Side-chain replacements in an antibody Fv against YmgB/AriR

The site on the biofilm development protein YmgB/AriR poses a problem of mixed chemistry. Its largely helical surface sets aliphatic and aromatic groups among amides, hydroxyls and charges, so a binder must cover nonpolar patches without leaving buried polar groups unpaired. All structures and effects described here come from computational prediction and evaluation of the interface, not from measurement.

Target sequence: MGIPGQALQNTHETLSQIIGKGIMELHRQGVDIQLGNLLAYLTGEQEKESDEARRFFIDLAIGLLSI

Starting Fv: VH: EVQLVESGGGLVQPGGSLRLSCAASGFTFSVYYMNWVRQAPGKGLEWVGEIQSKVYSYTTHYAESVKGRFTISRDDSKNSLYLQMNSLKTEDTAVYYCARATKLLSSGGYFNLFMSPWGQGTTVTVSS VL: DIVMTQTPLSLSVTPGQPASISCKSSQSLEVKKGKYNLNWVLQKPGQSPQRLIYEVSNRSSGVPDRFSGSGSGTDFTLKISRVEAEDVGVYYCMQMLGPPTFGQGTKLEIK

A model of the two together, with the target as the first chain:
């Protein structure tokens, strides 16, 4: 997570890509775009994900979207 | 590493009460459904009940065999799942597992459910 | 509740030989057209259960490709192409379409 400005921008871009892909996939599958469905999608994607860095960012996205 | 650890099992007389705990770590506990599953000695697996996540208002469902006697609760701030067992019967003797429920979006626009991971289990013995 | 019936309940297999386990449900496990909620769980000796196969045929991470699942409707099968010593344990089919239910279990032993 280290370097301030660039790391924050890279993290924000990665989270936006993960969340955006999730929304587009819900839409493509004809699933209502609701917080519960997005969280269920993300937890399912994390379960399938083998790359540790990717798993970390998916977990971060889940945490961000949890109230 | 995702981990579930049950505790609180023991020996209790018929008609007694016992409270089981399941400590979760390594994942965002509040977004997952949680389940209790039990296994009587030398027998197969039997679902006990579920508690849904915060976004679904912590709704609970129970197997008919335990309805009215068992209560599932959770404390998301402590990453903990609980099973309060009242009016215990000898038939309730089992190893009790907690298990995390996961939804997977599949082609065709539906969520398919499964349980992963499972805890190590805690033993409850109901005997006079 | 949906009743899950496994056959056989016990299976003794020579190492390297195939094994096949049947699971039949009392009603269709179809969630959507051609998609079923049927999972396989393995409980190795002295261990807690672990997910083996989900959605009929998808192997969980780390599950060898000698394990395969198939089926539709009410009839499902788990196959092991070449049984190894590490495969011993009890295999359960399960569904979460309704209140979760499990088959009786199939104990796999090496002979």
């Amino acid at each position: 997570m280290g370097i301030p400005g660039q790391a924050l921008q890279n993290t924000h871009e990665t989270l936006s890509q993960i969340i955006g892909k999730g929304i587009m996939e819900l839409h493509r599958q004809g699933v209502d775009i609701q917080l519960g469905n997005l969280l269920a999608y993300l937890t399912g994607e994390q379960e399938k994900e083998s790359d540790e860095a990717r798993r970390f960012f998916i977990d971060l996205a889940i945490g961000l979207l949890s109230i | 590493e995702v981990q579930l650890v049950e505790s609180g099992g023991g020996l209790v007389q018929p008609g007694g009460s016992l409270r089981l705990s399941c400590a979760a770590s390594g994942f965002t506990f509040s977004v997952y459904y949680m389940n209790w599953v039990r296994q009587a000695p030398g027998k197969g697996l039997e679902w006990v009940g579920e508690i849904q996540s915060k976004v679904y208002s912590y709704t609970t469902h129970y197997a008919e065999s335990v309805k009215g006697r068992f209560t599932i609760s959770r404390d998301d701030s402590k990453n903990s799942l609980y099973l309060q067992m009242n009016s215990l019967k000898t038939e309730d003797t089992a190893v009790y597992y907690c298990a995390r429920a996961t939804k997977l979006l599949s082609s065709g626009g539906y969520f398919n459910l499964f349980m992963s991971p499972w805890g190590q289990g805690t033993t409850v013995t109901v005997s006079s | 509740d949906i009743v899950m019936t496994q056959t056989p309940l016990s299976l003794s297999v020579t190492p390297g030989q195939p094994a096949s386990i049947s699971c039949k449900s009392s009603q269709s496990l179809e969630v959507k057209k051609g998609k079923y909620n049927l999972n396989w769980v393995l409980q190795k000796p002295g261990q807690s259960p672990q997910r083996l196969i989900y959605e009929v045929s998808n192997r969980s991470s780390g599950v060898p490709d000698r394990f395969s699942g198939s089926g539709s409707g009410t009839d499902f099968t788990l196959k092991i192409s070449r049984v190894e010593a590490e495969d011993v344990g009890v295999y359960y089919c399960m569904q979460m379409l309704g209140p979760p239910t499990f088959g009786q279990g199939t104990k796999l032993e090496i002979k």

The prefixes H: and L: mark the antibody's heavy and light chains, and target residues have no prefix. Numbering is sequential along each chain and follows no antibody scheme. The starting Fv is the initial running best.

The variant combining H:K103R and H:G108S, both in CDR-H3, is strongly disfavored by the calculation. At the start, H:K103 rests against A40 and the backbone of H:G108 hydrogen-bonds to Q29, whereas the variant has no reliable placement on the target. Guanidinium may fit poorly over the alanine, or serine may distort a turn that needs glycine.

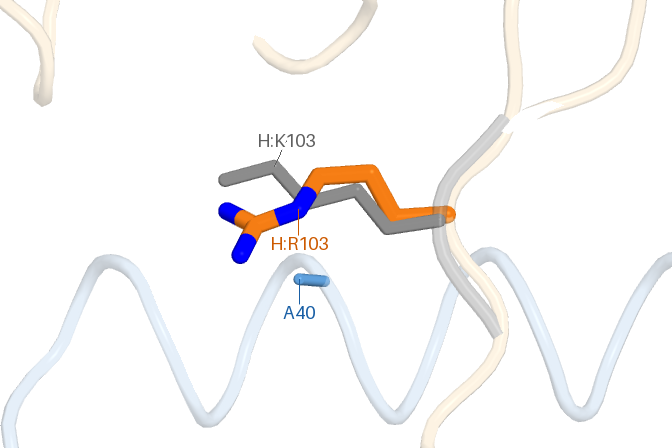
H:K103R beside A40, with the old side chain in gray, the new one in orange and target residues in blue. The close-ups each come from a single predicted structure, whose polar contacts are dashed; the discussion ignores those that don't recur across predictions.

With H:Y32L in CDR-H1 and H:S107T in CDR-H3, predicted binding is greatly reduced. H:Y32 originally lies against T43 and H:S107 only grazes Q29, but the new contacts are uncertain. Leucine may cover T43 less well than a flat ring does, although a branched threonine could also strain CDR-H3.

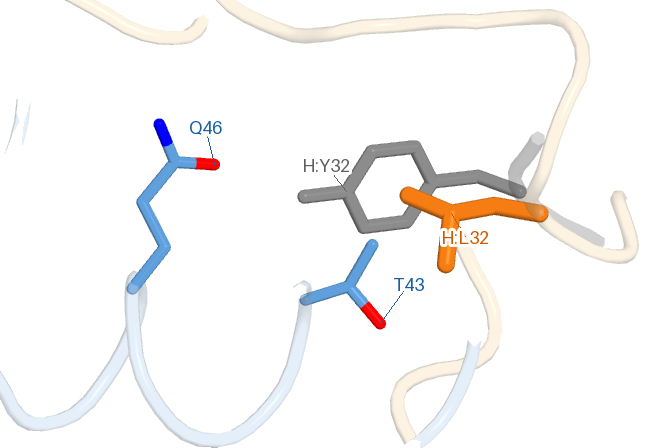
H:Y32L with T43 and Q46.

Replacements H:T28N and H:S116N leave predicted binding essentially unchanged and are not kept. H:T28 packs against I62, while the asparagine merely brushes D59 and I62, and H:N116 gives up a faint contact with E47. Elsewhere, H:V55 gains packing with L39 and H:F111 with V31, while H:L104 leaves K48 and E47 loses both its packing with H:F114 and its salt bridge with L:R51. These gains and losses may roughly cancel.

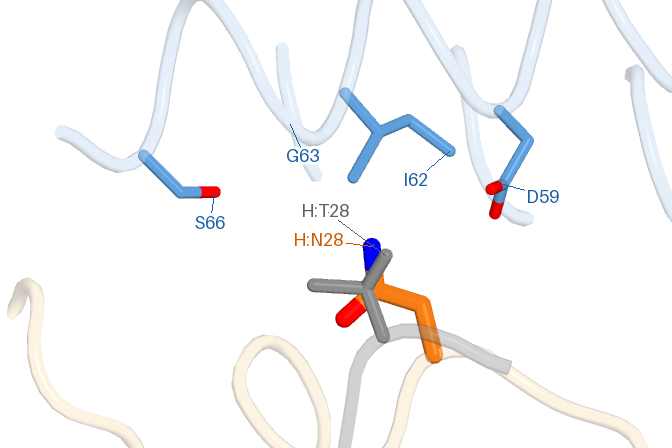
H:T28N with D59, I62, G63 and S66.

The pairing of H:Y56N in CDR-H2 with H:T102Q in CDR-H3 is computed to be favorable and becomes the running best. H:T102 scarcely reaches T43, G44 and E47, whereas the longer glutamine hydrogen-bonds to T43 and lies along E47. H:N56 drops the tyrosine's marginal contacts with G36 and N37, and packing is lost between H:V55 and G36 and between H:F114 and E47. The new hydrogen bond is a plausible source of the gain, but neither replacement is tested alone.

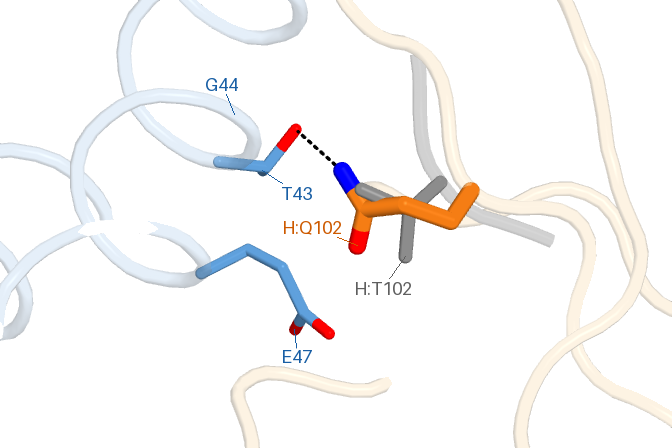
H:T102Q with T43, G44 and E47.

Adding H:S30N and H:S116D reduces predicted binding. Serine and asparagine at H:30 both just graze S66, and neither residue at H:116 holds a steady contact. The contacts do not explain the loss, though a new carboxylate in the vicinity of E47 could be repelled.

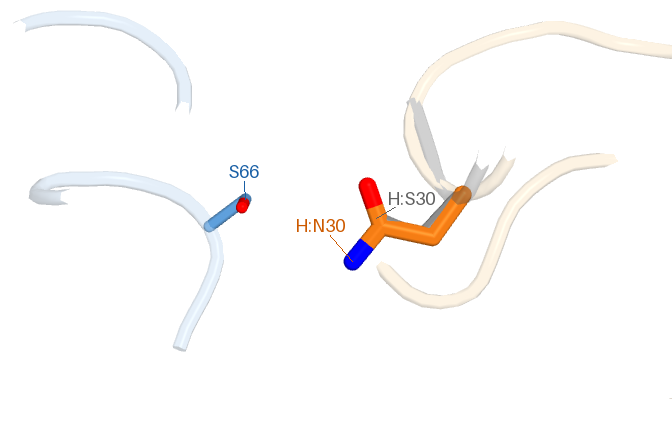
H:S30N beside S66.

The calculation strongly disfavors H:K54S with H:L105N. H:K54 has no persistent target partner, but H:L105 sits against Q29 and Y41, and the variant cannot be placed with confidence. Exchanging a hydrophobic side chain for a small amide next to the tyrosine ring is the likelier cause.

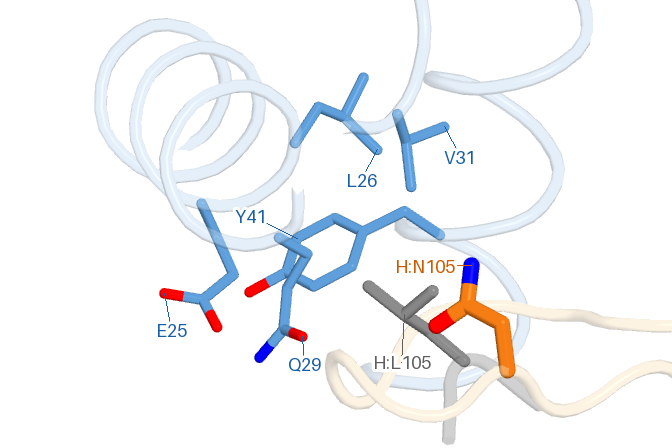
H:L105N overlaid on the earlier pose, with E25, L26, Q29, V31 and Y41.

Together, H:K103N and H:S106L are computed to be highly unfavorable. The running best has H:K103 on A40 and H:S106 in glancing contact with Q29, while the variant's binding mode is unresolved. Asparagine lacks the long methylene stretch with which lysine probably covers A40, and the bulkier leucine may also disturb the loop.

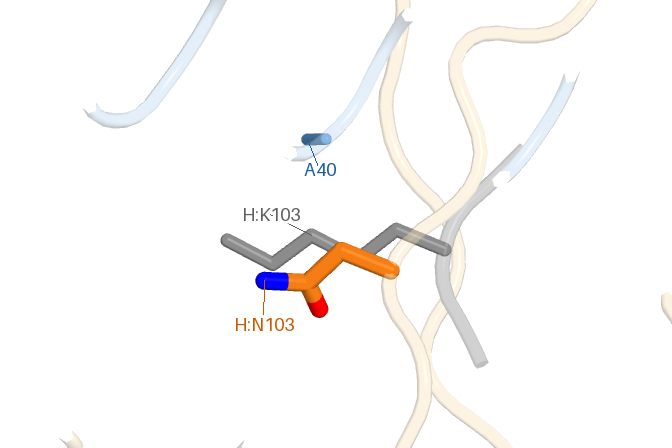
H:K103N beside A40.

For H:K54N with H:R100Y, predicted binding is sharply reduced. H:K54 makes no steady contact, whereas H:R100 forms a salt bridge with E47 that neutral tyrosine cannot reproduce. No dependable complex emerges, plausibly because this charge pair is removed.

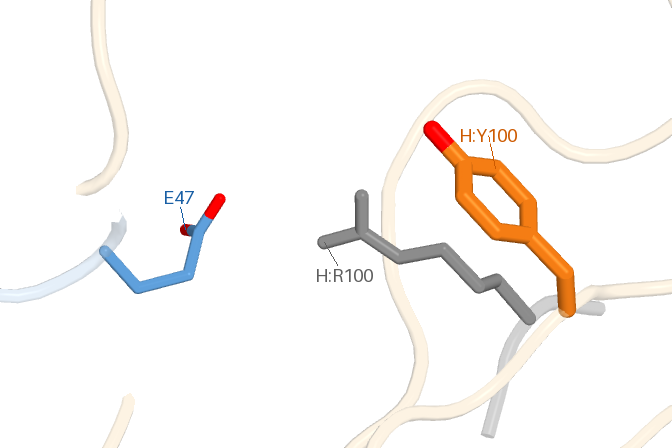
H:R100Y beside E47.

On its own, H:F111L is strongly disfavored by the calculation. This CDR-H3 phenylalanine spans N37, A40 and Y41, and with leucine the Fv has no well-defined position. Leucine is also hydrophobic, so the patch appears to need the breadth and flatness of a ring.

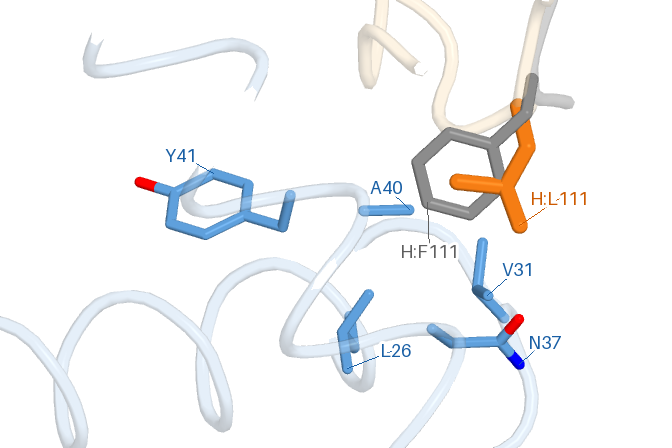
H:F111L with L26, V31, N37, A40 and Y41.

A variant carrying H:K103E and H:G108S is computed to be very unfavorable. The original residues contact A40 and Q29, respectively, and no trustworthy contacts can be assigned to their successors. Charge reversal may be costly on a helix bearing E47, but H:G108S is shared with the earlier H:K103R variant and could account for both losses.

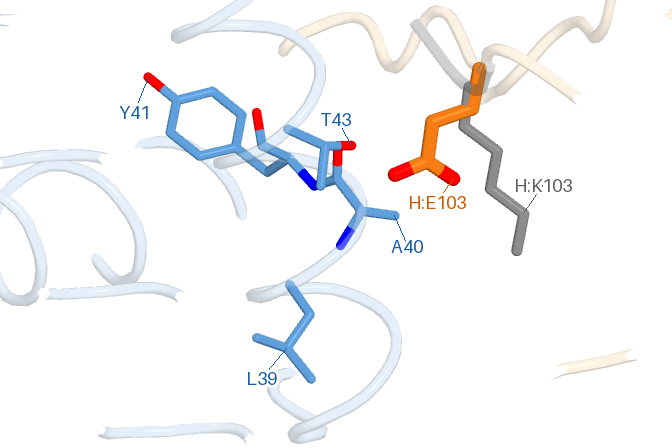
H:K103E overlaid on the earlier pose, with L39, A40, Y41 and T43.

The single replacement H:F111I greatly reduces predicted binding. The ring's packing across N37, A40 and Y41 again gives way to an uncertain arrangement. Moving the aliphatic branch point offers no rescue, which supports a need for aromatic shape or size.

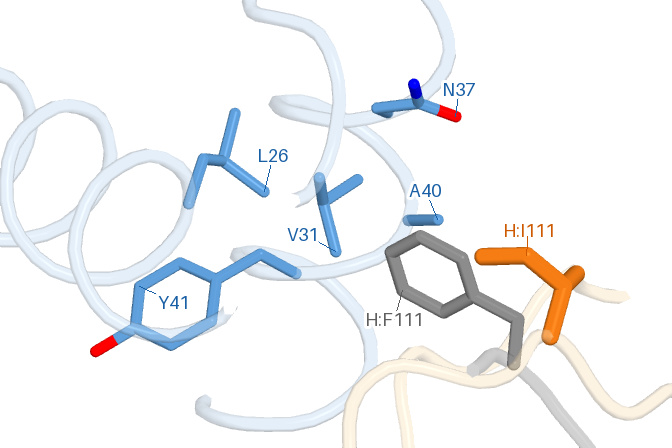
H:F111I with L26, V31, N37, A40 and Y41.

Introducing H:L104D is heavily disfavored by the calculation. The leucine lies over G44 and against K48, while the aspartate variant finds no convincing fit. Glycine leaves the helix backbone exposed, and covering it with a carboxylate probably costs more in lost hydration than the nearby lysine can repay.

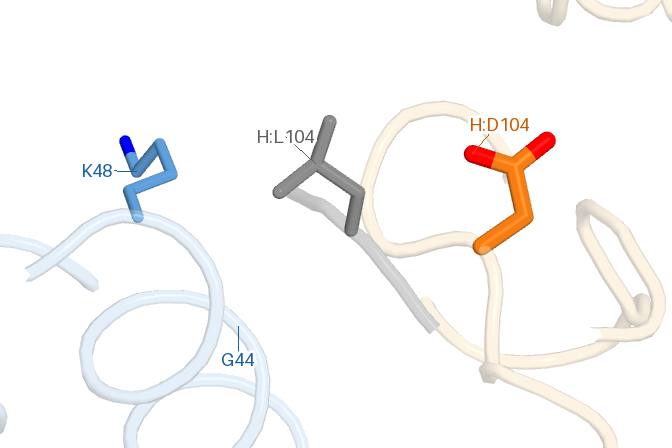
H:L104D overlaid on the earlier pose, with G44 and K48.

When H:Q102R accompanies H:G108S, predicted binding is much reduced. The replaced residues hydrogen-bond to T43 and Q29, respectively, and the new interface is undetermined. Arginine might have paired with E47, but any such benefit is outweighed. Every variant containing H:G108S fares badly, which casts suspicion on that replacement without isolating it.

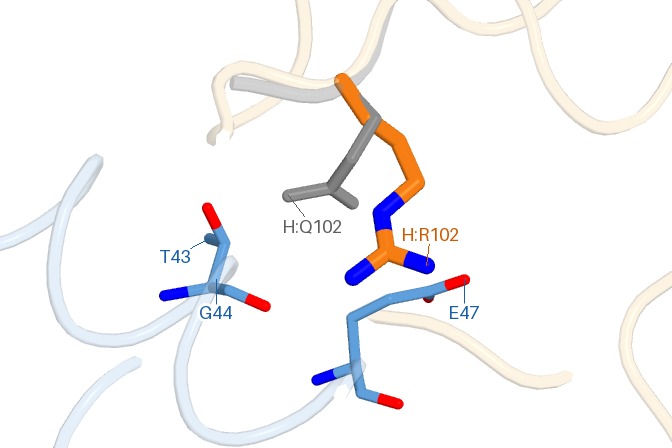
H:Q102R overlaid on the earlier pose, with T43, G44 and E47.

The combination of H:V31N and H:F111T is computed to be highly unfavorable. H:V31 normally nestles against L39 and I62, and H:F111 covers N37, A40 and Y41. With more polar side chains at both positions, no reliable complex is predicted. Loss of the ring could suffice, so the cost of H:V31N remains unknown.

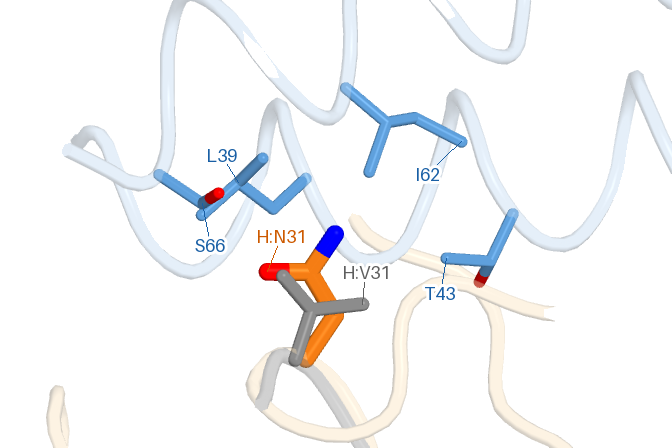
H:V31N overlaid on the earlier pose, with L39, T43, I62 and S66.

Made alone, H:G109S is strongly disfavored by the calculation. The glycine backbone hydrogen-bonds to Q29, and the serine variant has no settled orientation. This turn may require backbone angles, or a closeness of approach, that only glycine readily allows.

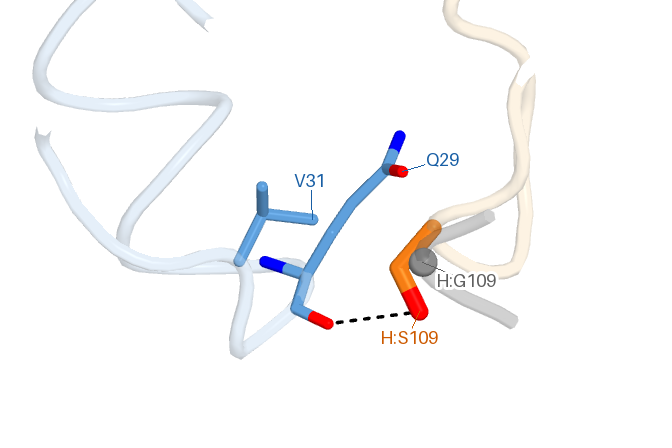
H:G109S with Q29 and V31.

With H:L105N and H:G109Q, predicted binding falls steeply. The packing of H:L105 against Q29 and Y41 and the backbone bond from H:G109 to Q29 can no longer be traced with confidence. Either replacement could be responsible, consistent with the earlier results at both positions.

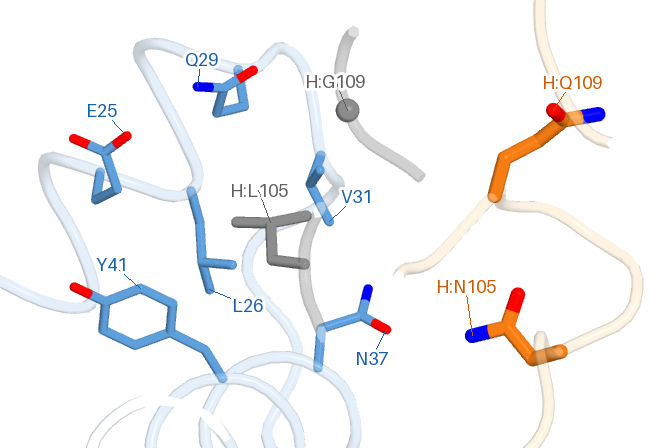
H:L105N and H:G109Q overlaid on the earlier pose, with E25, L26, Q29, V31, N37 and Y41.

The variant with H:S30N and H:A101V is favored by the calculation, and both replacements join the running best. H:N30 skims S66 as the serine does, and neither alanine nor valine at H:101 steadily touches the target, although H:V55 regains its packing against G36. Since H:S30N also appears in a disfavored variant, valine may be helping by supporting CDR-H3 from within, but the two effects are not separated.

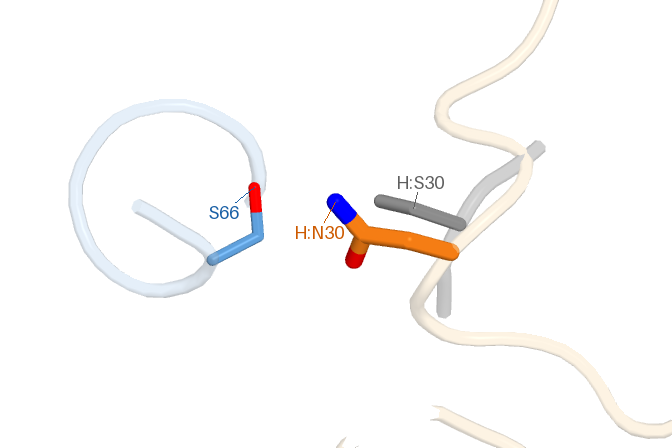
H:S30N with S66.

Replacement H:Y33D in CDR-H1 improves predicted binding and is carried forward. Neither side chain makes a lasting target contact, so the contacts leave the gain unexplained. An indirect effect on the neighboring loops is possible.

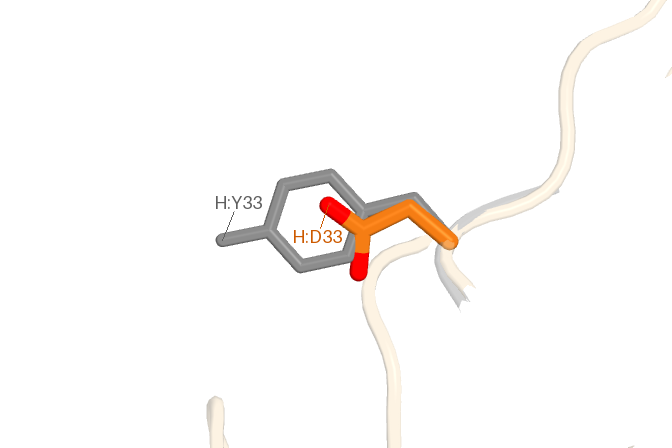
H:Y33D, with no target residue close enough to be drawn.

The best design overall carries H:S30N, H:Y33D, H:Y56N, H:A101V and H:T102Q. Its predicted binding is greatly improved over the start, and its interface is modelled with confidence.

Final Fv: VH: EVQLVESGGGLVQPGGSLRLSCAASGFTFNVYDMNWVRQAPGKGLEWVGEIQSKVNSYTTHYAESVKGRFTISRDDSKNSLYLQMNSLKTEDTAVYYCARVQKLLSSGGYFNLFMSPWGQGTTVTVSS VL: DIVMTQTPLSLSVTPGQPASISCKSSQSLEVKKGKYNLNWVLQKPGQSPQRLIYEVSNRSSGVPDRFSGSGSGTDFTLKISRVEAEDVGVYYCMQMLGPPTFGQGTKLEIK

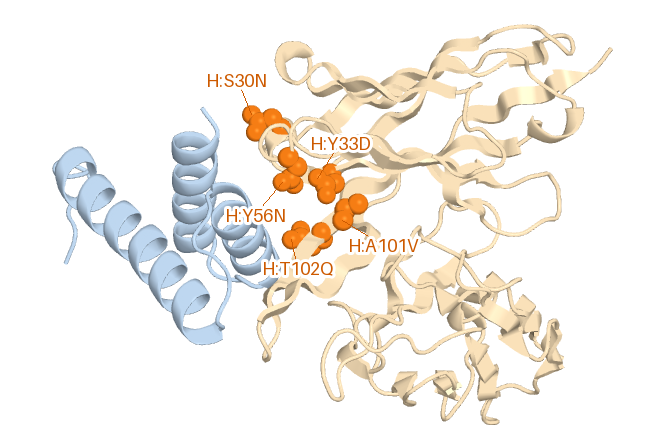
The final complex, with the target in pale blue, the Fv in pale orange and side chains that differ from the start as orange spheres.

Against this target, the predictions favor an interface carried by CDR-H3. They prefer an aromatic ring at H:111 over N37, A40 and Y41, leucine at H:104 over G44, and glycine at H:109 to present backbone to Q29. Paired replacements suggest, less directly, glycine at H:108, leucine at H:105 against Q29 and Y41, and lysine at H:103 across A40. They also point to matched polar partners: glutamine at H:102 hydrogen-bonds to both the side chain and the backbone of T43, and arginine at H:100 joins L:R51 in pairing with E47.

Around this core, the final model places H:T28 against I62 with a hydrogen bond to D59, H:V31 on L39 and I62, H:Y32 on T43, and H:V55 on L35 and G36. The calculation disfavors smaller aliphatic substitutes for the H:111 ring, side chains in the glycine turn, and acidic or small polar groups where hydrocarbon covers the helices. Its gains come from variants that preserve these contacts and alter positions with little or no previous hold on the target.